The target is the Fe/B12 periplasmic-binding domain-containing protein from Rubrobacter taiwanensis.

Target sequence: MGRLEEAEVLISDYEERVVRLREDLPQSPEETGVAVLQVSSEYVANYSGADSFAGAIVDEIGFAPAQNIPDYEISLELIPDIDADHIFVHAAVSEEEDADEVLDTLLSEPLWQRNPAVREDRAYVVGEHWYGFGLVAANAVLDDLEKYLFEERS

Starting binder, a minibinder: SILREIIELARERGYSRDPDESPVAVFREVLRRNGLDPEEVLRSSSGRRLLLRFFLIRPYIEEIEEQ

The two are predicted to dock like this:
Amino acid sequence: MGRLEEAEVLISDYEERVVRLREDLPQSPEETGVAVLQVSSEYVANYSGADSFAGAIVDEIGFAPAQNIPDYEISLELIPDIDADHIFVHAAVSEEEDADEVLDTLLSEPLWQRNPAVREDRAYVVGEHWYGFGLVAANAVLDDLEKYLFEERS
Amino acid sequence: SILREIIELARERGYSRDPDESPVAVFREVLRRNGLDPEEVLRSSSGRRLLLRFFLIRPYIEEIEEQ
């Protein structure tokens, strides 16, 4: 159980980083919607909820989850209706699949182009660490959030 | 502590993408064992932060299991 206590220290360092990011937020961050999407050769899935890894990180910072879509697998017909100001999308691929090809298939869909956030250039392609766990992946998610959401405000 | 109970149950069940073996399913089961309603806990920010801490420690659970 000594490793659990060491993990708690490392979690505290992560939480301090979250505090610093939250200091740069506007007064009402829950008015900013963030979608977290996963695409594979077989599906598009909504992982925006706080019961998912990246969704929990987004929730802790203070942003709201995407609206108008169910949790997990969604039909492509729902993509234009995703209610979010920002969309983060990552691919889930097997070792023999090419993540760029799976992403290009989604990004080429006419339904993708109809989403308002996509049309405003607020949809970001990110790595598979968004479908991860642990502090390395969590800090990488924070790097992406900082890159896409916080740098535009400075 | 609840976090230690989550770790113990995760060892018993292993990690998988199966909904019954997922991290959130383990979390929910520990809450029920302690007489808590998981849906009520997850509506609170403190409950969601507890789940996130479980996600963050998951690699260390695997290391502990080697002992």
């Amino acid at each position: 159980m000594g490793r659990l206590e060491e993990a708690e220290v490392l979690i505290s360092d992560y939480e301090e980083r979250v505090v610093r990011l939250r200091e740069d937020l506007p007064q009402s961050p829950e008015e900013t919607g963030v979608a977290v999407l996963q695409v594979s050769s077989e599906y598009v899935a909504n992982y925006s909820g706080a019961d998912s890894f990246a969704g929990a990180i987004v929730d802790e910072i203070g942003f709201a989850p995407a609206q108008n879509i169910p949790d997990y697998e969604i039909s492509l017909e729902l993509i234009p209706d995703i209610d979010a100001d920002h969309i983060f999308v990552h691919a889930a691929v097997s070792e023999e699949e090419d993540a760029d090809e799976v992403l290009d298939t989604l990004l080429s869909e006419p339904l993708w182009q109809r989403n308002p956030a996509v049309r405003e250039d607020r949809a970001y392609v990110v790595g598979e660490h968004w479908y991860g766990f642990g502090l390395v992946a969590a800090n990488a998610v924070l790097d992406d959030l900082e890159k896409y959401l916080f740098e535009e405000r400075s | 502590s609840i976090l230690r109970e989550i770790i113990e149950l995760a060892r018993e069940r292993g990690y998988s993408r199966d909904p019954d073996e997922s991290p959130v399913a383990v979390f929910r089961e520990v809450l029920r064992r302690n007489g808590l309603d998981p849906e009520e806990v997850l509506r609170s920010s403190s409950g969601r932060r507890l789940l996130l801490r479980f996600f963050l420690i998951r690699p260390y659970i695997e290391e502990i299991e080697e002992q």

Every structure and every verdict on binding in what follows is computed, not measured at the bench.

## F55L and L56R

Problem: Two neighbors on the binder's helix 4 change together. Phe55 packs on the target's Asp51, Ser52 and Phe53, and its backbone hydrogen-bonds with the backbone of the target's Gly134. Leu56 sits against the target's Ile11, Tyr14 and Leu135. F55L removes an aromatic ring; L56R puts a positive charge where a greasy side chain was. Can this stretch of helix take both?

Solution: The double mutant comes out behind in the prediction, so the starting design remains the best design so far. Neither new side chain can be placed dependably, so there are no new contacts to read. A charged arginine probably suits the oily patch around Ile11 and Leu135 poorly, but the two changes came together and the loss can't be divided between them.

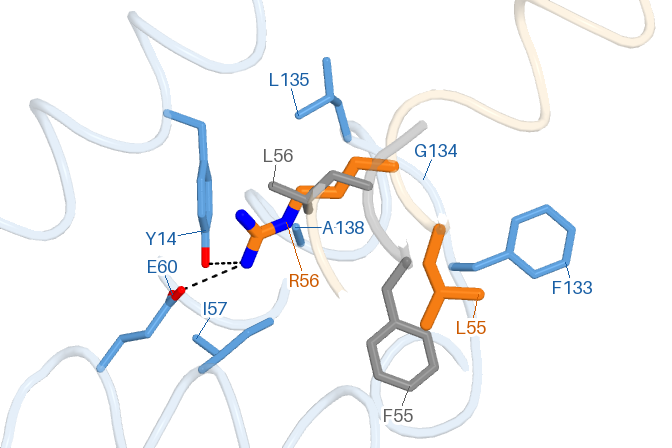
Close-up of F55L and L56R, with the old side chains gray, the new ones orange and target residues such as Tyr14, Phe133, Gly134 and Leu135 blue. The close-ups each come from a single predicted structure, whose polar contacts are dashed; some don't hold up in repeat predictions, and the text doesn't count them.

## L42M

Problem: Leu42, on the binder's helix 3, has no lasting contact with the target. L42M exchanges it for another hydrophobic side chain, longer and more flexible. Does a quiet position have anything to offer?

Solution: This single change is predicted to strengthen binding, and the mutant becomes the best design so far. Met42 now packs on the target's Asp51, in the loop that Phe55 also touches. The likely reason is reach: methionine's longer chain can extend to a surface that leucine leaves alone.

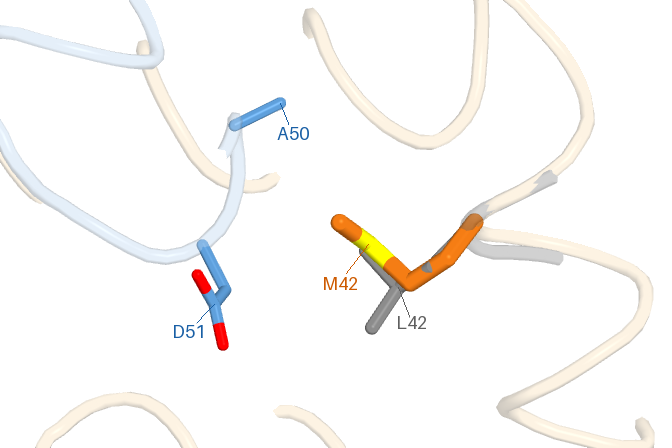
Close-up of L42M beside the target's Ala50 and Asp51.

## L3F, R49E, F55R and L56M

Problem: Four changes arrive at once. On helix 1, Leu3 makes no steady contact with the target. On helix 4, Arg49 forms a salt bridge with the target's Glu60, Phe55 packs on Asp51, Ser52, Phe53 and Ala56, and Leu56 packs on Ile11, Tyr14 and Leu135. The new residues are Phe3, Glu49, Arg55 and Met56. What happens when a charge is reversed and an aromatic ring is lost together?

Solution: Predicted affinity decreases by a large margin, and the L42M design stays in place. None of the four new side chains has a trustworthy position. One plausible cause is R49E, which would set a negative charge near the target's negative Glu60, though no single change can be blamed from this mutant.

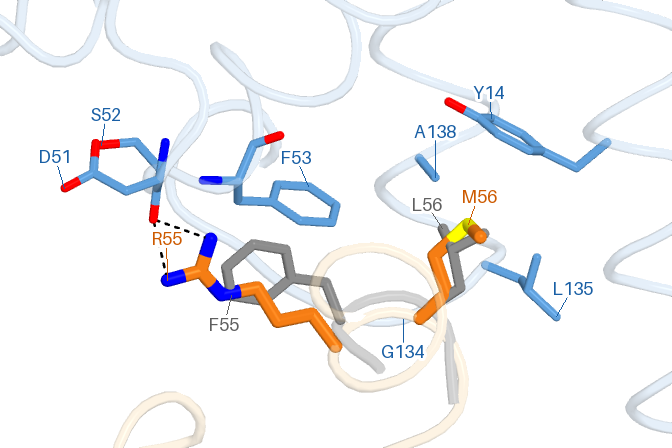
Close-up of F55R and L56M near the target's Tyr14, Asp51, Phe53 and Leu135.

## F55I and I57V

Problem: Both changes are on helix 4, and both keep the side chain hydrophobic. Phe55 holds its place against the target's Asp51, Ser52, Phe53 and Ala56, while Ile57 packs on the target's Ile11. Isoleucine has no ring, and valine is slightly smaller than isoleucine. Is being hydrophobic enough?

Solution: Apparently not: the pair is computed to be strongly unfavorable, and it is not carried forward. The model settles on no reliable position for either new residue. Losing the aromatic ring at position 55 is a reasonable suspect, but the trimmed side chain at 57 may contribute too.

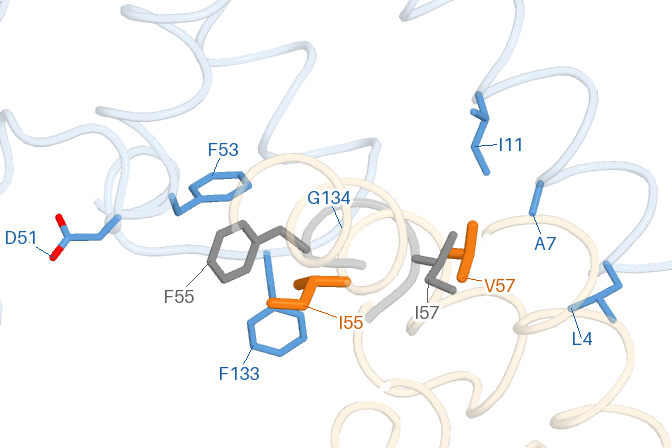
Close-up of F55I and I57V near the target's Ile11, Asp51, Phe53 and Phe133.

## V24A and L56A

Problem: Here two hydrophobic side chains are cut down to alanine. Val24, on helix 2, only grazes the target's Asp51. Leu56, on helix 4, fills the space beside the target's Ile11, Tyr14 and Leu135. How much does that bulk matter?

Solution: A great deal, by this estimate. The mutant falls far behind the best design so far, which is kept. Neither alanine is placed with confidence. Alanine is too small to cover what leucine covers, so lost hydrophobic contact at 56 is the likelier cause, with the share of V24A left open.

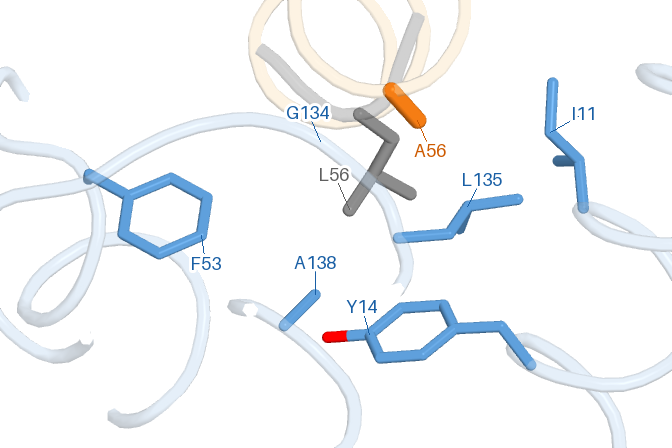
Close-up of L56A near the target's Ile11, Tyr14, Phe53 and Leu135.

## L3Y and Y60Q

Problem: Leu3, on helix 1, has no steady contact with the target. Tyr60, toward the end of helix 4, lightly touches the target's Arg3. The changes put a tyrosine at 3 and take one away at 60, leaving a polar glutamine. Can so slight a contact be given up?

Solution: The pair is predicted to weaken binding greatly, and neither change is kept. No dependable contacts can be read for Tyr3 or Gln60. Glutamine lacks tyrosine's aromatic ring, which may count near the target's first helix, but L3Y could also be at fault.

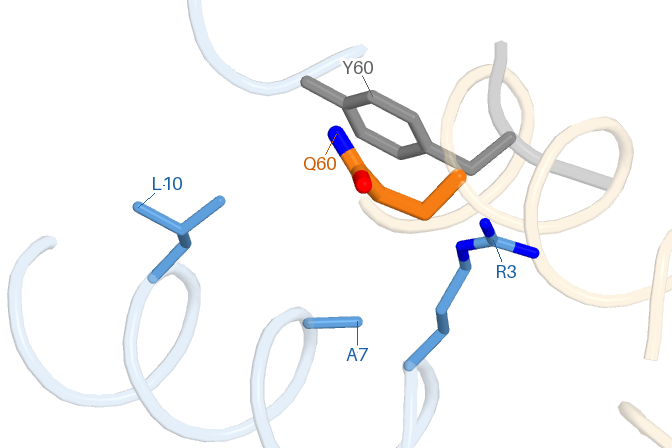
Close-up of Y60Q near the target's Arg3, Ala7 and Leu10.

## F55Y

Problem: Position 55 returns, this time alone. Phe55 packs on the target's Asp51, Ser52, Phe53 and Ala56, and its backbone pairs with that of Gly134. F55Y keeps the ring and adds a hydroxyl group. What does the hydroxyl buy?

Solution: Almost nothing overall: predicted affinity stays about the same, and phenylalanine is retained. Tyr55 does gain a side-chain hydrogen bond to the backbone of the target's Asp51, and it keeps its packing on Ser52 and Phe53 and its backbone bond with Gly134. Its packing on Asp51 and Ala56 is no longer seen, so the gain and the loss may roughly cancel.

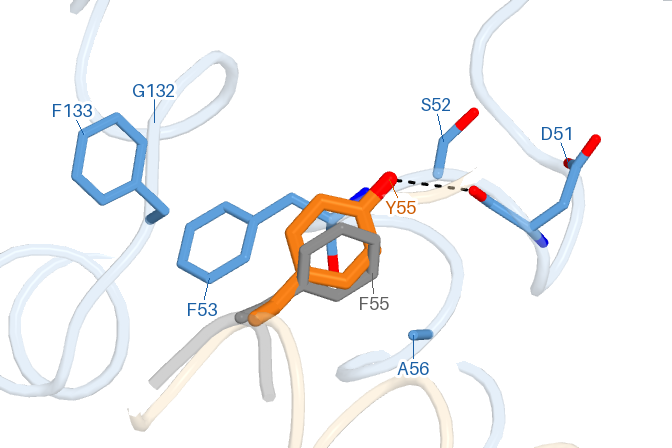
Close-up of F55Y near the target's Asp51, Ser52, Phe53 and Phe133.

## Y15L and E21A

Problem: Tyr15 and Glu21 both lie in a binder loop, and neither has a steady contact with the target. Y15L swaps an aromatic side chain for a smaller hydrophobic one; E21A removes a negative charge. Can changes away from the interface alter the result?

Solution: In the prediction they can. The double mutant comes out ahead and becomes the best design so far, carrying Leu15 and Ala21 along with Met42. Yet neither new residue touches the target, so the contacts do not explain the gain, and nothing here shows which change matters.

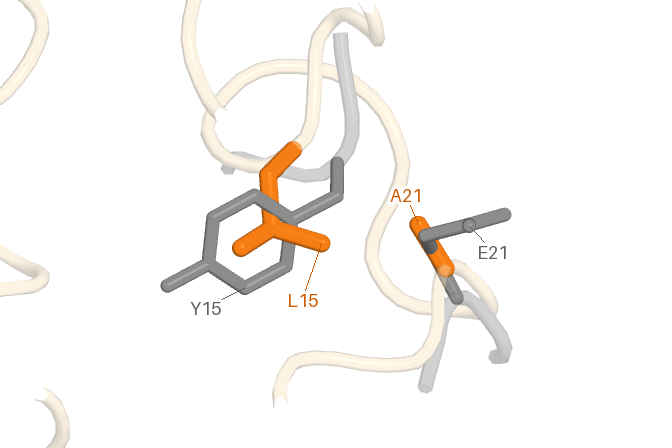
Close-up of Y15L and E21A, with no target residue near enough to be drawn.

## Y60V

Problem: Tyr60 on helix 4 has only faint contact with the target's Arg3 and Leu135. Y60V replaces it, alone, with a small, branched hydrophobic residue. Does valine do the job better?

Solution: The change is computed to be highly unfavorable, and tyrosine stays. This is a useful surprise, because Val60 packs on the target's Arg3 and Ala7, which looks like more contact than before. The listed contacts therefore do not account for the loss; the missing aromatic ring is a possible reason, no more.

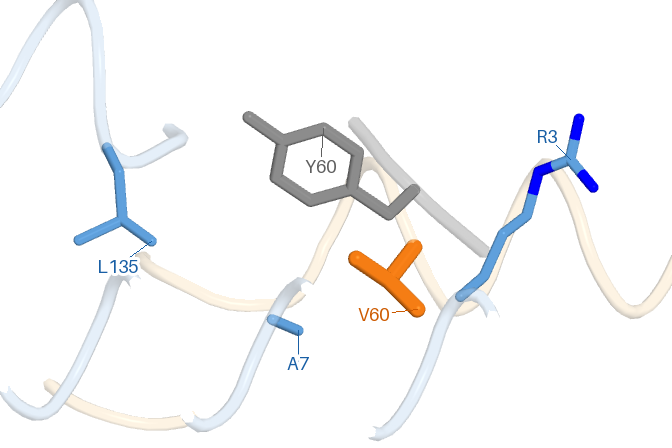
Close-up of Y60V near the target's Arg3, Ala7 and Leu135.

## E63D

Problem: Glu63, near the end of helix 4, packs on the target's Arg3 and forms a salt bridge with it. E63D keeps the negative charge on a shorter side chain. Does the length matter?

Solution: Hardly at all, it seems. The mutant is modelled as binding about as well as its parent, and glutamate is retained. Asp63 still packs on Arg3 and still forms the salt bridge, which fits the result: the opposite charges remain paired.

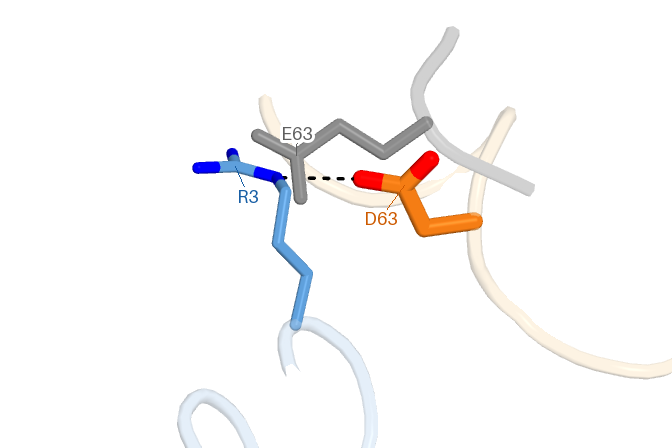
Close-up of E63D beside the target's Arg3.

## R53L

Problem: Arg53, in the middle of helix 4, forms a salt bridge with the target's Glu15. R53L removes the charge and leaves a hydrophobic side chain, with the target's Ile11 close by. Could grease replace the charge pair?

Solution: Predicted affinity drops sharply, and arginine stays. Leu53 has no position worth trusting, so its contacts cannot be described. Since this change stands alone, the loss belongs to it, and the probable reason is that Glu15 is left without its positive partner.

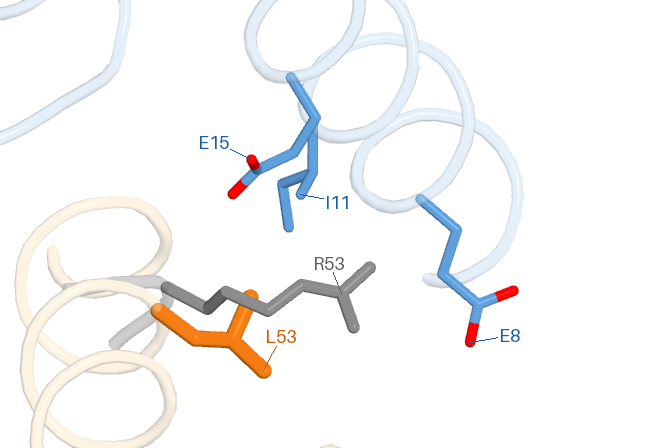
Close-up of R53L near the target's Glu8, Ile11 and Glu15.

## L56Y and E63D

Problem: Leu56 packs on the target's Ile11, Tyr14 and Leu135, while Glu63 holds its salt bridge with Arg3. L56Y brings in a larger, aromatic side chain with a hydroxyl, and E63D comes with it. Given how E63D behaves alone, what should we expect from the pair?

Solution: The pair lands far behind in the prediction and is set aside. Neither new side chain is confidently placed. Because E63D alone makes little difference, most of the loss probably comes from L56Y; tyrosine's extra bulk may not fit where leucine does.

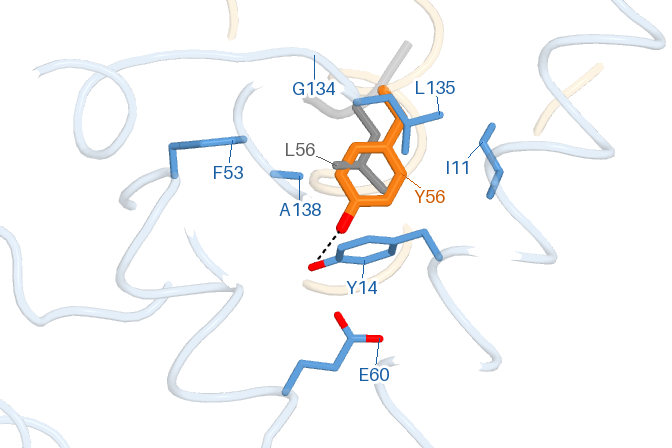
Close-up of L56Y near the target's Ile11, Tyr14, Phe53 and Leu135.

## R53Y and I64E

Problem: Arg53 still pairs with the target's Glu15, and Ile64, further along helix 4, packs on the target's Arg3. R53Y trades the charge for an aromatic ring, while I64E offers Arg3 a negative charge. Might the second change make up for the first?

Solution: It does not: the double mutant is predicted to bind much more weakly, and both original residues remain. Neither replacement can be located reliably. Losing the positive charge facing Glu15 is again the likely problem, in line with R53L, though the effect of I64E is not isolated.

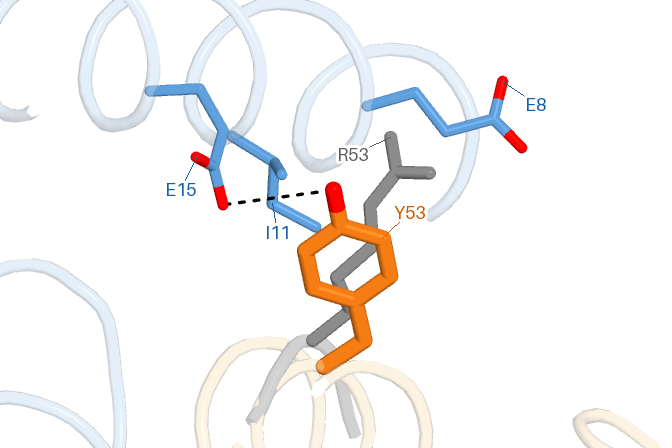
Close-up of R53Y near the target's Glu8, Ile11 and Glu15.

## V24L and R58V

Problem: Val24 on helix 2 barely reaches the target's Asp51. Arg58 on helix 4 packs on the target's Phe133 but has no salt bridge there. V24L adds size; R58V gives up a charge for a compact hydrophobic side chain. Do the two sites gain?

Solution: Together the changes are computed to be favorable, and the mutant becomes the best design so far. Leu24 packs on Asp51, and Val58 keeps the contact with Phe133. Elsewhere, the binder's Pro23 and Phe55 now pack on Phe133 and its Met42 on Ala50. A more hydrophobic surface around Phe133 may help, but the credit is shared.

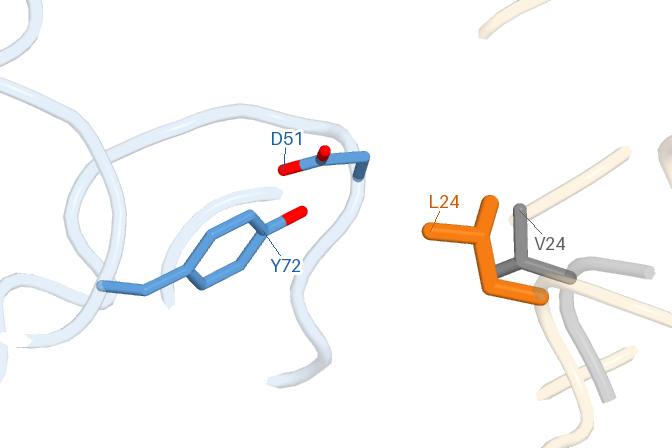
Close-up of V24L near the target's Asp51 and Tyr72.

## L9R, F55Y, E63M and E65A

Problem: Leu9 on helix 1 has no steady contact with the target. On helix 4, Phe55 packs on Asp51, Ser52, Phe53, Ala56 and Phe133, Glu63 pairs with Arg3, and Glu65 just reaches Leu4. The changes introduce Arg9, Tyr55, Met63 and Ala65, which costs the salt bridge with Arg3. Is that price too high?

Solution: Not in this company. The four-change mutant is predicted to strengthen binding and takes over as the best design so far. Tyr55 hydrogen-bonds through its side chain to the backbone of Asp51 and keeps most of its packing; Met63 only skims Arg3; Arg9 and Ala65 have no steady contact. The binder's Tyr60 now also packs on the target's Ala7. F55Y made little difference alone in an earlier design, so the source of the gain stays unclear.

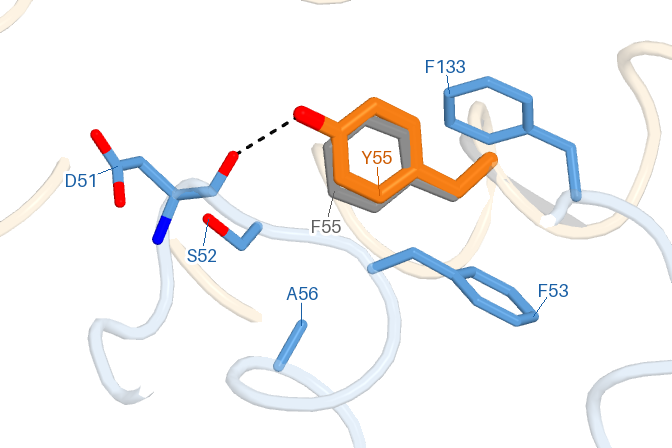
Close-up of F55Y near the target's Asp51, Ser52, Phe53, Ala56 and Phe133.

## D20Q and Y60V

Problem: Asp20, in a binder loop, does not steadily touch the target. Tyr60 now packs on the target's Ala7 and Leu10. D20Q removes a negative charge, and Y60V returns in this new setting. Does valine fare any better here?

Solution: Binding is again predicted to be weaker, and the parent design is kept. Val60 packs on Arg3 instead of Ala7 and Leu10, while the binder's Ile64 picks up Leu4. Gln20 touches nothing. Valine's smaller surface may cover less of the target's first helix, though D20Q could share the blame.

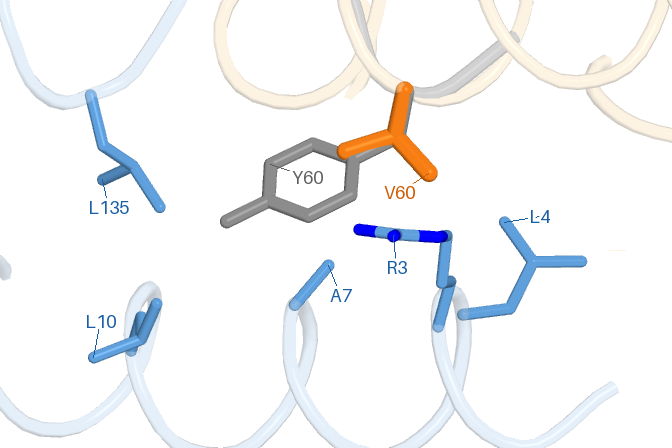
Close-up of Y60V near the target's Arg3, Ala7, Leu10 and Leu135.

## What this target wants

The overall best is the mutant that brought in L9R, F55Y, E63M and E65A, on top of L42M, Y15L, E21A, V24L and R58V. It is predicted to bind far better than the starting design.

Final binder: SILREIIERARERGLSRDPDASPLAVFREVLRRNGLDPEEVMRSSSGRRLLLRFYLIVPYIEMIAEQ

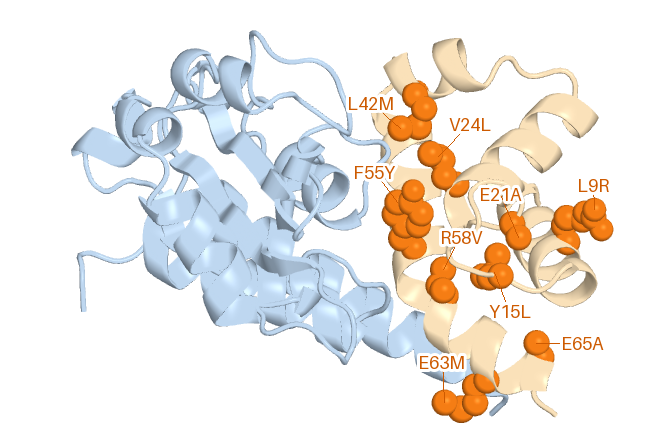
The whole final complex, with the target pale blue, the binder pale orange and the side chains that differ from the start shown as orange spheres.

The predictions favor a binder whose helix 4 carries most of the interface. Position 55 wants an aromatic ring against the target's Asp51, Ser52 and Phe53: phenylalanine and tyrosine both serve, while the mutants with leucine, isoleucine or arginine all fall behind, always with another change present. Position 56 favors leucine beside Ile11, Tyr14 and Leu135; arginine, methionine, alanine and tyrosine each appear only in losing combinations, with the case against tyrosine the clearest.

Position 53 wants a positive charge for Glu15, and R53L alone shows the predicted cost of losing it. Arginine at 49 can also pair with the target's acids, so a negative charge there is a doubtful choice. Position 60 favors tyrosine, even where valine seems to make good contacts.

Around the target's Asp51 and Phe133, hydrophobic side chains suit positions 24, 42 and 58, though only L42M is tested alone. The salt bridge from position 63 to Arg3 looks dispensable in the final setting. Avoid stripping charge from 53, or bulk from 56, and treat gains away from the interface as real in the prediction but unexplained.